# Reshaping a nanobody against O13800

The target was the protein with UniProt accession O13800.

Target sequence: MNQVTQFSGNSANLMLYWILKSYYSRFDRIMWIDTLGTFNPAALPLPCLEKTMLVRSFDAQGLKDAVDELESNLKSSEDQAYALCIDSFSNPIGLLMAQGNISFAHAFMMTLGRKCRILTRKFRLAVYLSTSLVYIKQLHLSKPALGNSWPFCLDHSYILEDQQHNKCLVHCNQSRKDLLGCSQLFLLLKGSFTHEYLTIDFYNGTPVSVSSKLHVSPSLYHSSTLNSPS

Starting nanobody, numbered sequentially along the chain: DVQLVESGGGLVQPGGSLRLSCAASGRTFSSYAVGWFRQAPGKEREFIGAISGSGGSTYYAFSEKGRFTISRDNSKNTLYLQMNSLRPEDTAVYYCAAKEYFTAVSYSDYDYWGQGTLVTVSS

Here is the predicted structure of the unmutated complex.
């Protein structure tokens, strides 16, 4: 049973490449939905590409049609594992909202997000999304785009904060098993992540001095560390 | 119903380029998802890619490793396959296909097929 995981920030697409580069052997088929036209096949090993269907789609309807196409190919009875990568989910939704009917765009987004979540429950499917950040001046803080209802479609949400010297701090913004936030530092070298340890815990998106150590793996995107008193 | 006729096949040298066309007649072309397939002698038919009715979304299998581009012109009822950096292993009969409803990627889901155009890549 797989999950819906979001990465938000300027380096979010590089995290999607890192996940596939690290874990493509766990999937029999991969769909990559490229809504920005920025997909770089050189970022992935050839065996990963050979099981990847690239979809180039620049509007919200095209994004929905691609998810519907994936759904038509999913088979729960055949023990096949699937990955869906969407880079970026927020761009076509933002374009739809800019067309003027915000209530329709919001409903469209939530219907599609719920569908992705339902599919991960019915099938062996992992869904990885990239979204932009929105800066909040009053708080000097960035948070994921798409508003307050969107997180109900997610199992995990991570915020990527670019650092100096080719580093990227990954913050756990939301986890269904998470009582306290967790963070992991990555080195961003030549457009690719390498794991390096510096753990900063977050609580509800705010940095705190409570720390837990996470290792780089697919489990990083689904886990948090709890400090339970006895 | 729609009828599909491929053209533009022929002999080309390795490293060369070729543009295939698929002319559609019959019902409104823009209501069909259309795609390209190929079949080399003794091999199963292989999906290359497809394009939505509006032309807004394209799908690619990476078997050709990014050397091919699919496009459509709904005003001319025509689907195109631009093939670059051709190799001897690209030698095959190339088919266009159409599906009245956009959801399918495999060749078993397409309702209408052209008769094929032969592409030979040889020095």
């Amino acid at each position: 049973m797989n999950q819906v995981t979001q990465f938000s920030g300027n380096s979010a697409n590089l995290m999607l490449y890192w996940i596939l580069k690290s874990y493509y052997s766990r999937f029999d088929r991969i769909m990559w939905i490229d809504t920005l036209g920025t997909f770089n096949p050189a970022a992935l090993p050839l065996p990963c590409l050979e099981k990847t269907m690239l979809v180039r789609s620049f509007d919200a309807q095209g994004l929905k049609d691609a998810v519907d196409e994936l759904e038509s190919n999913l088979k729960s009875s055949e023990d096949q594992a699937y990955a869906l990568c969407i880079d970026s989910f927020s761009n076509p939704i933002g374009l739809l909202m800019a067309q003027g009917n915000i209530s329709f765009a919001h409903a469209f987004m939530m219907t599609l997000g719920r569908k992705c979540r339902i599919l991960t429950r019915k099938f062996r499917l992992a869904v990885y999304l990239s979204t932009s950040l929105v800066y909040i001046k009053q708080l000097h803080l960035s948070k994921p785009a798409l508003g307050n209802s969107w997180p109900f479609c997610l199992d995990h949400s991570y915020i990527l904060e670019d650092q100096q010297h080719n580093k990227c701090l990954v913050h756990c913004n939301q986890s269904r098993k998470d009582l306290l936030g967790c963070s992991q530092l990555f080195l961003l070298l030549k457009g690719s992540f390498t794991h390096e340890y510096l753990t900063i815990d977050f609580y509800n998106g705010t940095p705190v001095s409570v720390s837990s150590k996470l290792h780089v793996s697919p489990s990083l995107y689904h886990s948090s560390t709890l400090n339970s008193p006895s | 119903d729609v009828q599909l006729v491929e053209s533009g096949g022929g002999l080309v040298q390795p490293g060369g380029s070729l543009r295939l066309s698929c002319a559609a007649s019959g019902r409104t072309f823009s209501s069909y998802a259309v795609g390209w397939f190929r079949q080399a002698p003794g091999k199963e038919r292989e999906f290359i890619g497809a394009i939505s009715g509006s032309g807004g979304s394209t799908y690619y299998a990476f078997s050709e490793k990014g050397r091919f581009t699919i496009s459509r012109d709904n005003s001319k009822n025509t689907l195109y396959l631009q093939m670059n950096s051709l190799r001897p292993e690209d030698t095959a009969v190339y088919y266009c296909a159409a599906k009245e409803y956009f959801t399918a990627v495999s060749y078993s889901d397409y309702d209408y097929w052209g008769q094929g155009t032969l592409v030979t890549v040889s020095s």

All structures and binding changes described here are computational predictions, not experimental observations.

## Framework position 62 and its surroundings

The first variant combined the binder swaps F62V and S106F, and it greatly underperformed the starting design in silico. In the framework, F62 had rested against a hydrophobic patch of target residues F39, P41, L49 and L54. The smaller valine kept the leucines and reached target T52, but lost F39 and P41. In the CDR3 loop, F106 met target M31, M53, E69 and N73, while neighboring V105 lost its hold on E69. Either swap could have been costly.

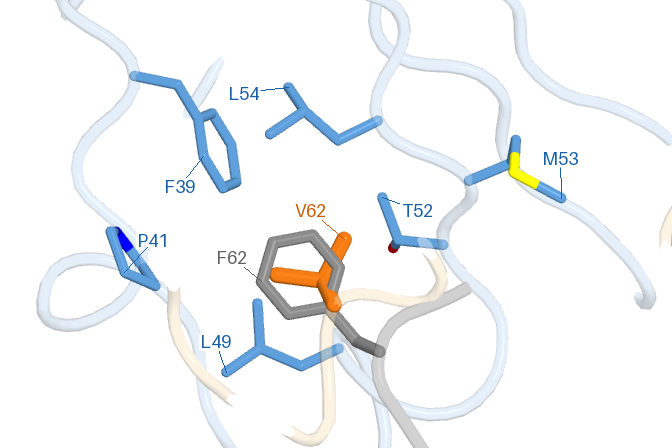
Binder swap F62V, with the old side chain in gray, the new one in orange, and target F39, P41, L49, T52, M53 and L54 in blue. Dashes in these pictures mark polar contacts in a single prediction; the description keeps to bonds found in a majority of the models.

Pairing F62V with A104R was predicted to destabilize the complex. Valine made the same trade as before. Binder A104 had only grazed target E69, whereas arginine formed a backbone hydrogen bond to it and leaned on target N73. Those gains apparently fell short of the losses.

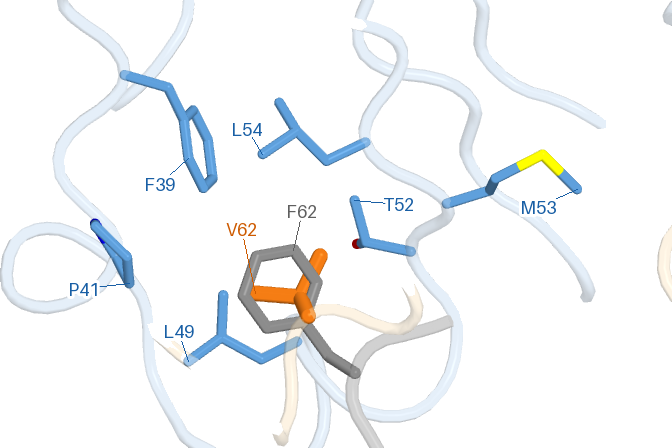
F62V beside target F39, P41, L49, T52, M53 and L54.

The variant carrying F62I and K65W also underperformed in silico. Isoleucine retained target F39, L49 and L54, while tryptophan took over the contact with P41 and gave up lysine's contact with target L46. Binder V105 again let go of target E69. Sharing the patch between these hydrophobic side chains brought no net benefit.

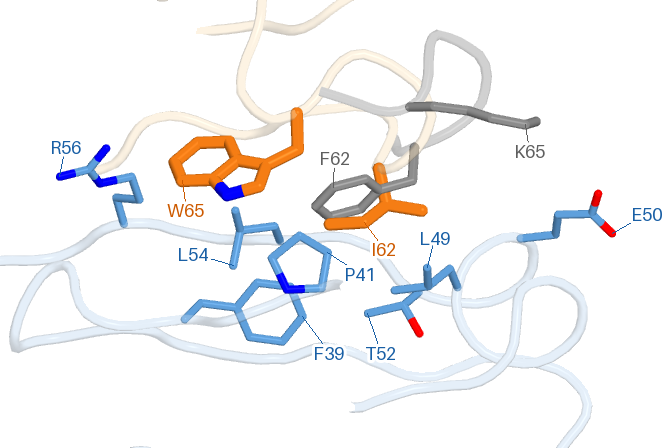
F62I and K65W with target F39, P41, L49, E50, T52, L54 and R56.

## CDR2 and the target strand

Together, T58Y and F62V were predicted to destabilize the complex slightly, so the starting sequence remained the working design. Binder position 58, in CDR2, formed a backbone-to-backbone hydrogen bond with R56 on a target strand. Tyrosine preserved that bond and added packing against target F58, perhaps partly offsetting valine's reduced coverage of the patch.

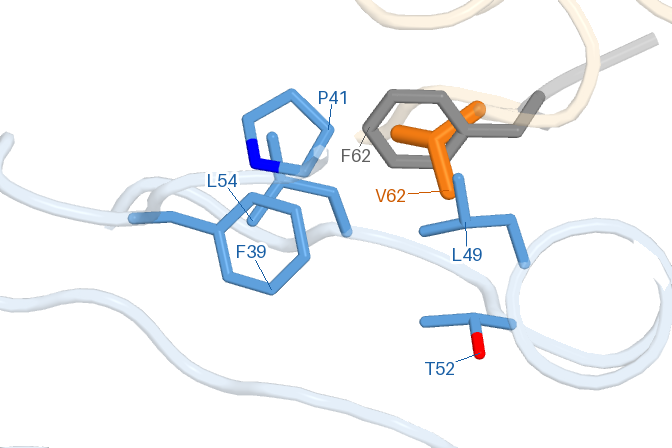
F62V among target F39, P41, L49, T52 and L54.

The combination of S52T, G53S, T58E and F62V outperformed the starting sequence in silico and became the working design. Binder E58 kept the backbone bond to target R56 and added a salt bridge to its positively charged side chain. Binder Y60 also settled against that arginine. Binder positions 52 and 53 made no lasting contact before or after, and V62 behaved as it had earlier. The charge pair was the most visible explanation, though no swap was tested alone.

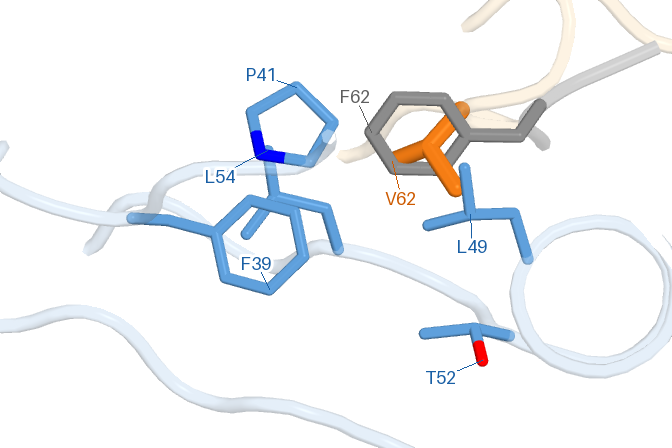
F62V with target F39, P41, L49, T52 and L54 around it.

## Position 58 and the CDR3 loop

Next came S53G, E58T and S106M, which left predicted stability about the same. Returning to threonine removed the salt bridge, and binder Y60 lost its contact with target R56. Methionine kept serine's backbone hydrogen bond to target E69 and added packing against M53 and E69. That may have balanced the loss, or the salt bridge may have mattered less than it seemed. These swaps were not kept.

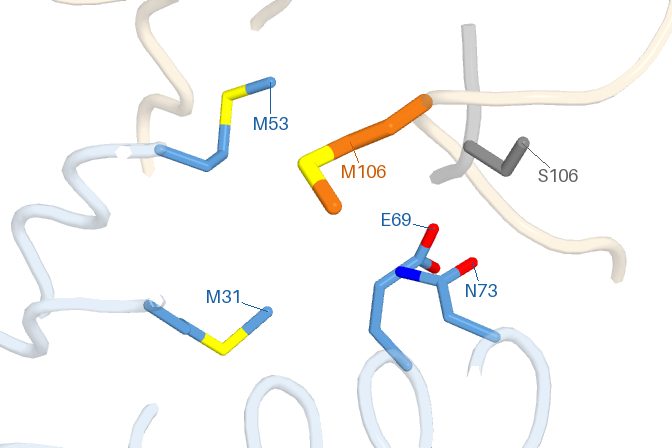
S106M near target M31, M53, E69 and N73.

A variant with E58Q, A104K and S106R was predicted to destabilize the complex substantially. Neutral glutamine retained the backbone bond to target R56 but could not form the salt bridge. In CDR3, K104 exchanged packing on target E69 for a hydrogen bond to S72, and R106 lost its backbone bond to E69, merely brushing target S76 and S77. Neither new positive charge paired with the acidic E69, and the damage could have come from either loop.

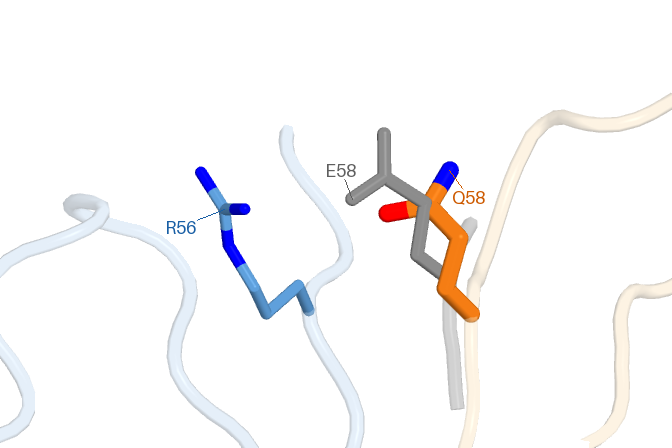
E58Q opposite target R56.

## The framework patch and the neighboring loops

With K65Y and T103R, the nanobody slightly outperformed the working design in silico, and both swaps were carried forward. Binder K65 had lacked a steady partner in this background. Tyrosine lay against target F39, P41, L54 and R56 and hydrogen-bonded to R56, its ring and hydroxyl suiting a hydrophobic patch with a polar rim. Position 103 stayed out of regular contact, although binder Y107 gained a hydrogen bond to target R29. The new contacts suggested a role for tyrosine without isolating it.

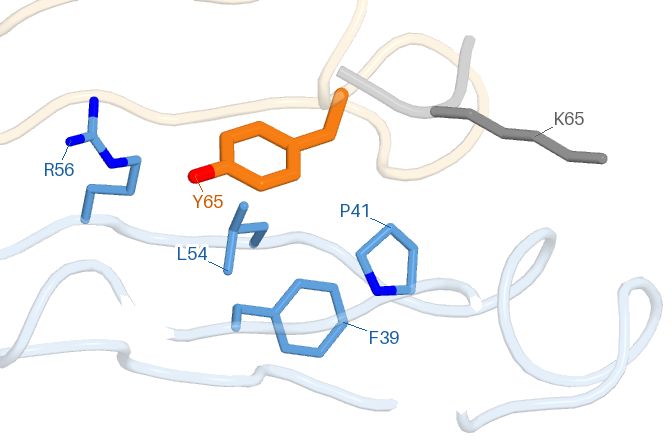
K65Y alongside target F39, P41, L54 and R56.

Introducing S57Q and S106N was predicted to destabilize the complex sharply. Binder S57 had sat lightly against target V55, R56, S57 and G62, whereas glutamine hydrogen-bonded to target S57 and pressed on G62. N106 contacted target M53 and formed hydrogen bonds with E69 and N73. Binder Y60 lost its packing on target L54, but the contacts, mostly gains, did not explain so large a setback.

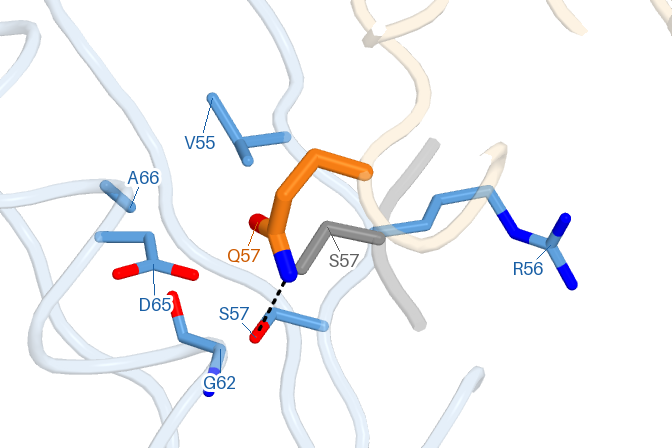
S57Q amid target V55, R56, S57, G62, D65 and A66.

The pair V62L and R103T was predicted to stabilize the complex slightly, giving a new working design. Like valine in the preceding model, leucine touched target F39, L49, T52 and L54 and made a backbone hydrogen bond with T52, though it no longer touched M53. Binder V105 picked up target M53, while Y65 lost target F39. The restored T103 only skimmed target E69 and S72. Leucine's extra length may have filled the patch better, but the contacts left the cause open.

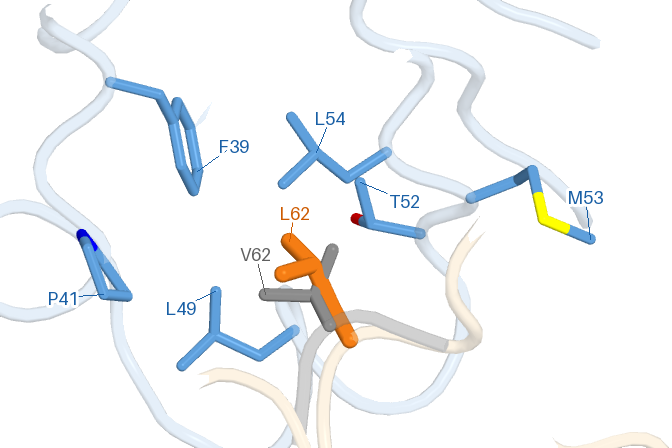
V62L against target F39, P41, L49, T52, M53 and L54.

## Along CDR2

A variant combining G56S, E64G and T103R performed on a par with the working design in silico and was not adopted. Binder S56 remained at the fringe of the interface, now also near target D59, and G64 came only faintly into contact with target L46. R103 gained a backbone hydrogen bond to target S72, while binder Y60 slipped off target R56. These shifts seemed to be minor or to cancel out.

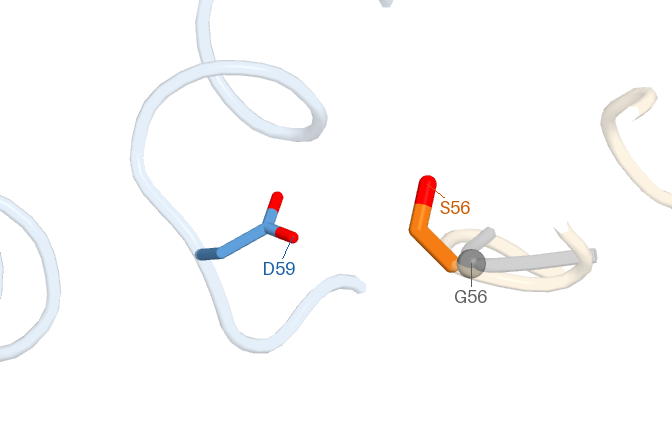
G56S near target D59.

On its own, E58D underperformed in silico. Aspartate kept both the backbone bond and the salt bridge to target R56, but its side chain is one carbon shorter. Nearby aromatic packing suffered: binder F47 lost target M53, Y59 lost target E69, and Y60 lost target R56. Glutamate's reach plausibly allowed the charges to pair without pulling those residues out of place.

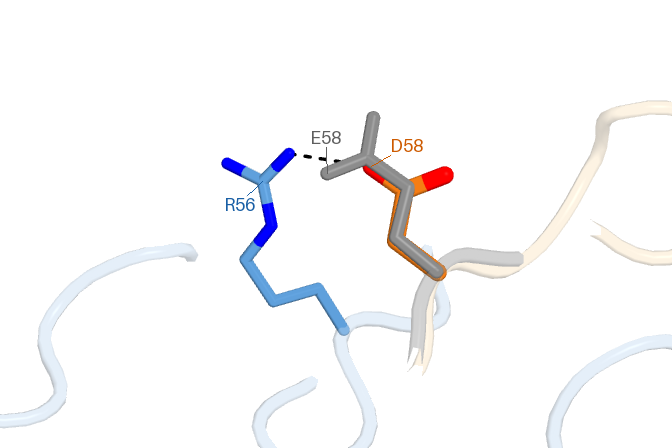
E58D facing target R56.

Combining Y59F with S108E was predicted to destabilize the complex severely. Phenylalanine kept tyrosine's contacts with target M53, V55 and E69 and added M31. Binder position 108 had no persistent target contact as either serine or glutamate, so the contacts offered no clear cause.

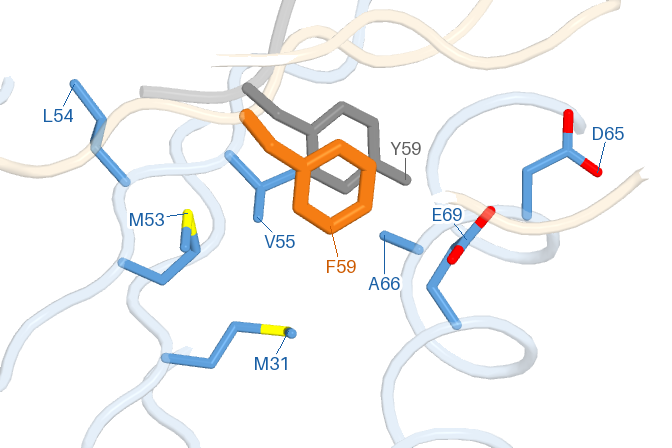
Y59F with target M31, M53, L54, V55, D65, A66 and E69.

Y59F alone also underperformed the working design in silico, though less severely. The ring still lay against target M53, V55 and E69 and now touched A66, while binder V105 lost target M53. Tyrosine's hydroxyl appeared useful despite having no steady hydrogen bond, perhaps because it suited the polar surroundings of E69. The gap between the Y59F variants suggested that S108E carried a further cost.

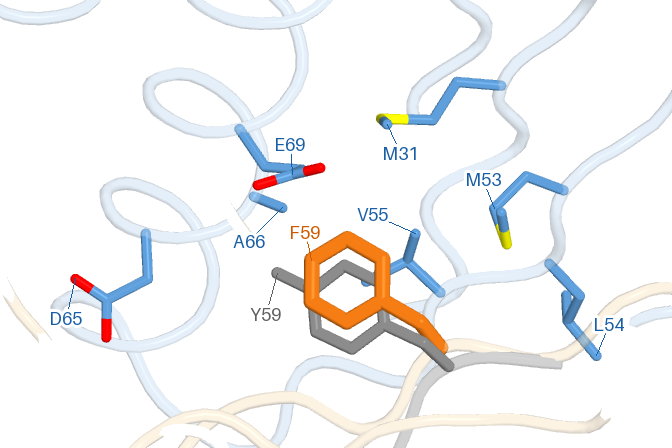
Y59F beside target M31, M53, L54, V55, D65, A66 and E69.

## The interface as a whole

The best design was the one produced by V62L and R103T. It differed from the start by S52T, G53S, T58E, F62L and K65Y and greatly outperformed it in silico, with moderate confidence in the modelled interface.

Final sequence: DVQLVESGGGLVQPGGSLRLSCAASGRTFSSYAVGWFRQAPGKEREFIGAITSSGGSEYYALSEYGRFTISRDNSKNTLYLQMNSLRPEDTAVYYCAAKEYFTAVSYSDYDYWGQGTLVTVSS

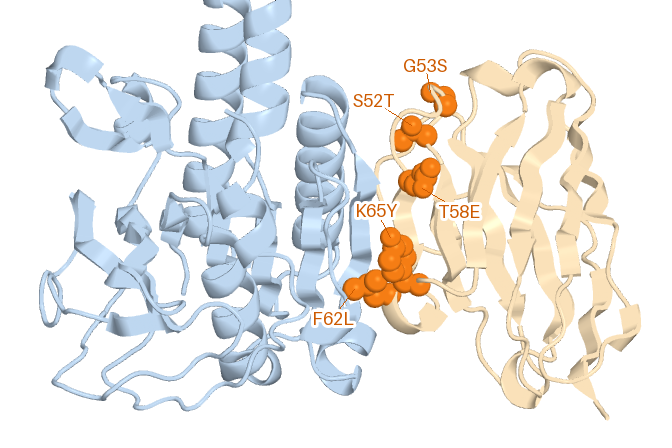
The final complex, with the target in pale blue, the binder in pale orange and the side chains that differ from the start as orange spheres.

The predictions favored a binder anchored along the target strand from T52 to S57. Binder E58, Y60 and L62 made backbone hydrogen bonds with target R56, L54 and T52, respectively, and binder S57 hydrogen-bonded to target S57. Around them, binder F47, Y59 and V105 covered target M53, while Y59 and F102 met target E69.

The preferred side chains were a glutamate at 58, long enough to reach target R56 comfortably, a tyrosine at 59, and a hydrophobic residue such as leucine at 62. Tyrosine at 65 accompanied a small gain, although it was not among the final model's main contacts.

The predictions argued against shortening the acid at 58 or removing the hydroxyl at 59. Glutamine at 57, glutamate at 108, a positive charge at 104, and phenylalanine, arginine or asparagine at 106 also deserved caution, though each was tried only alongside other swaps. Several of those variants added contacts and still fell behind, so extra contacts alone were a poor guide to predicted binding.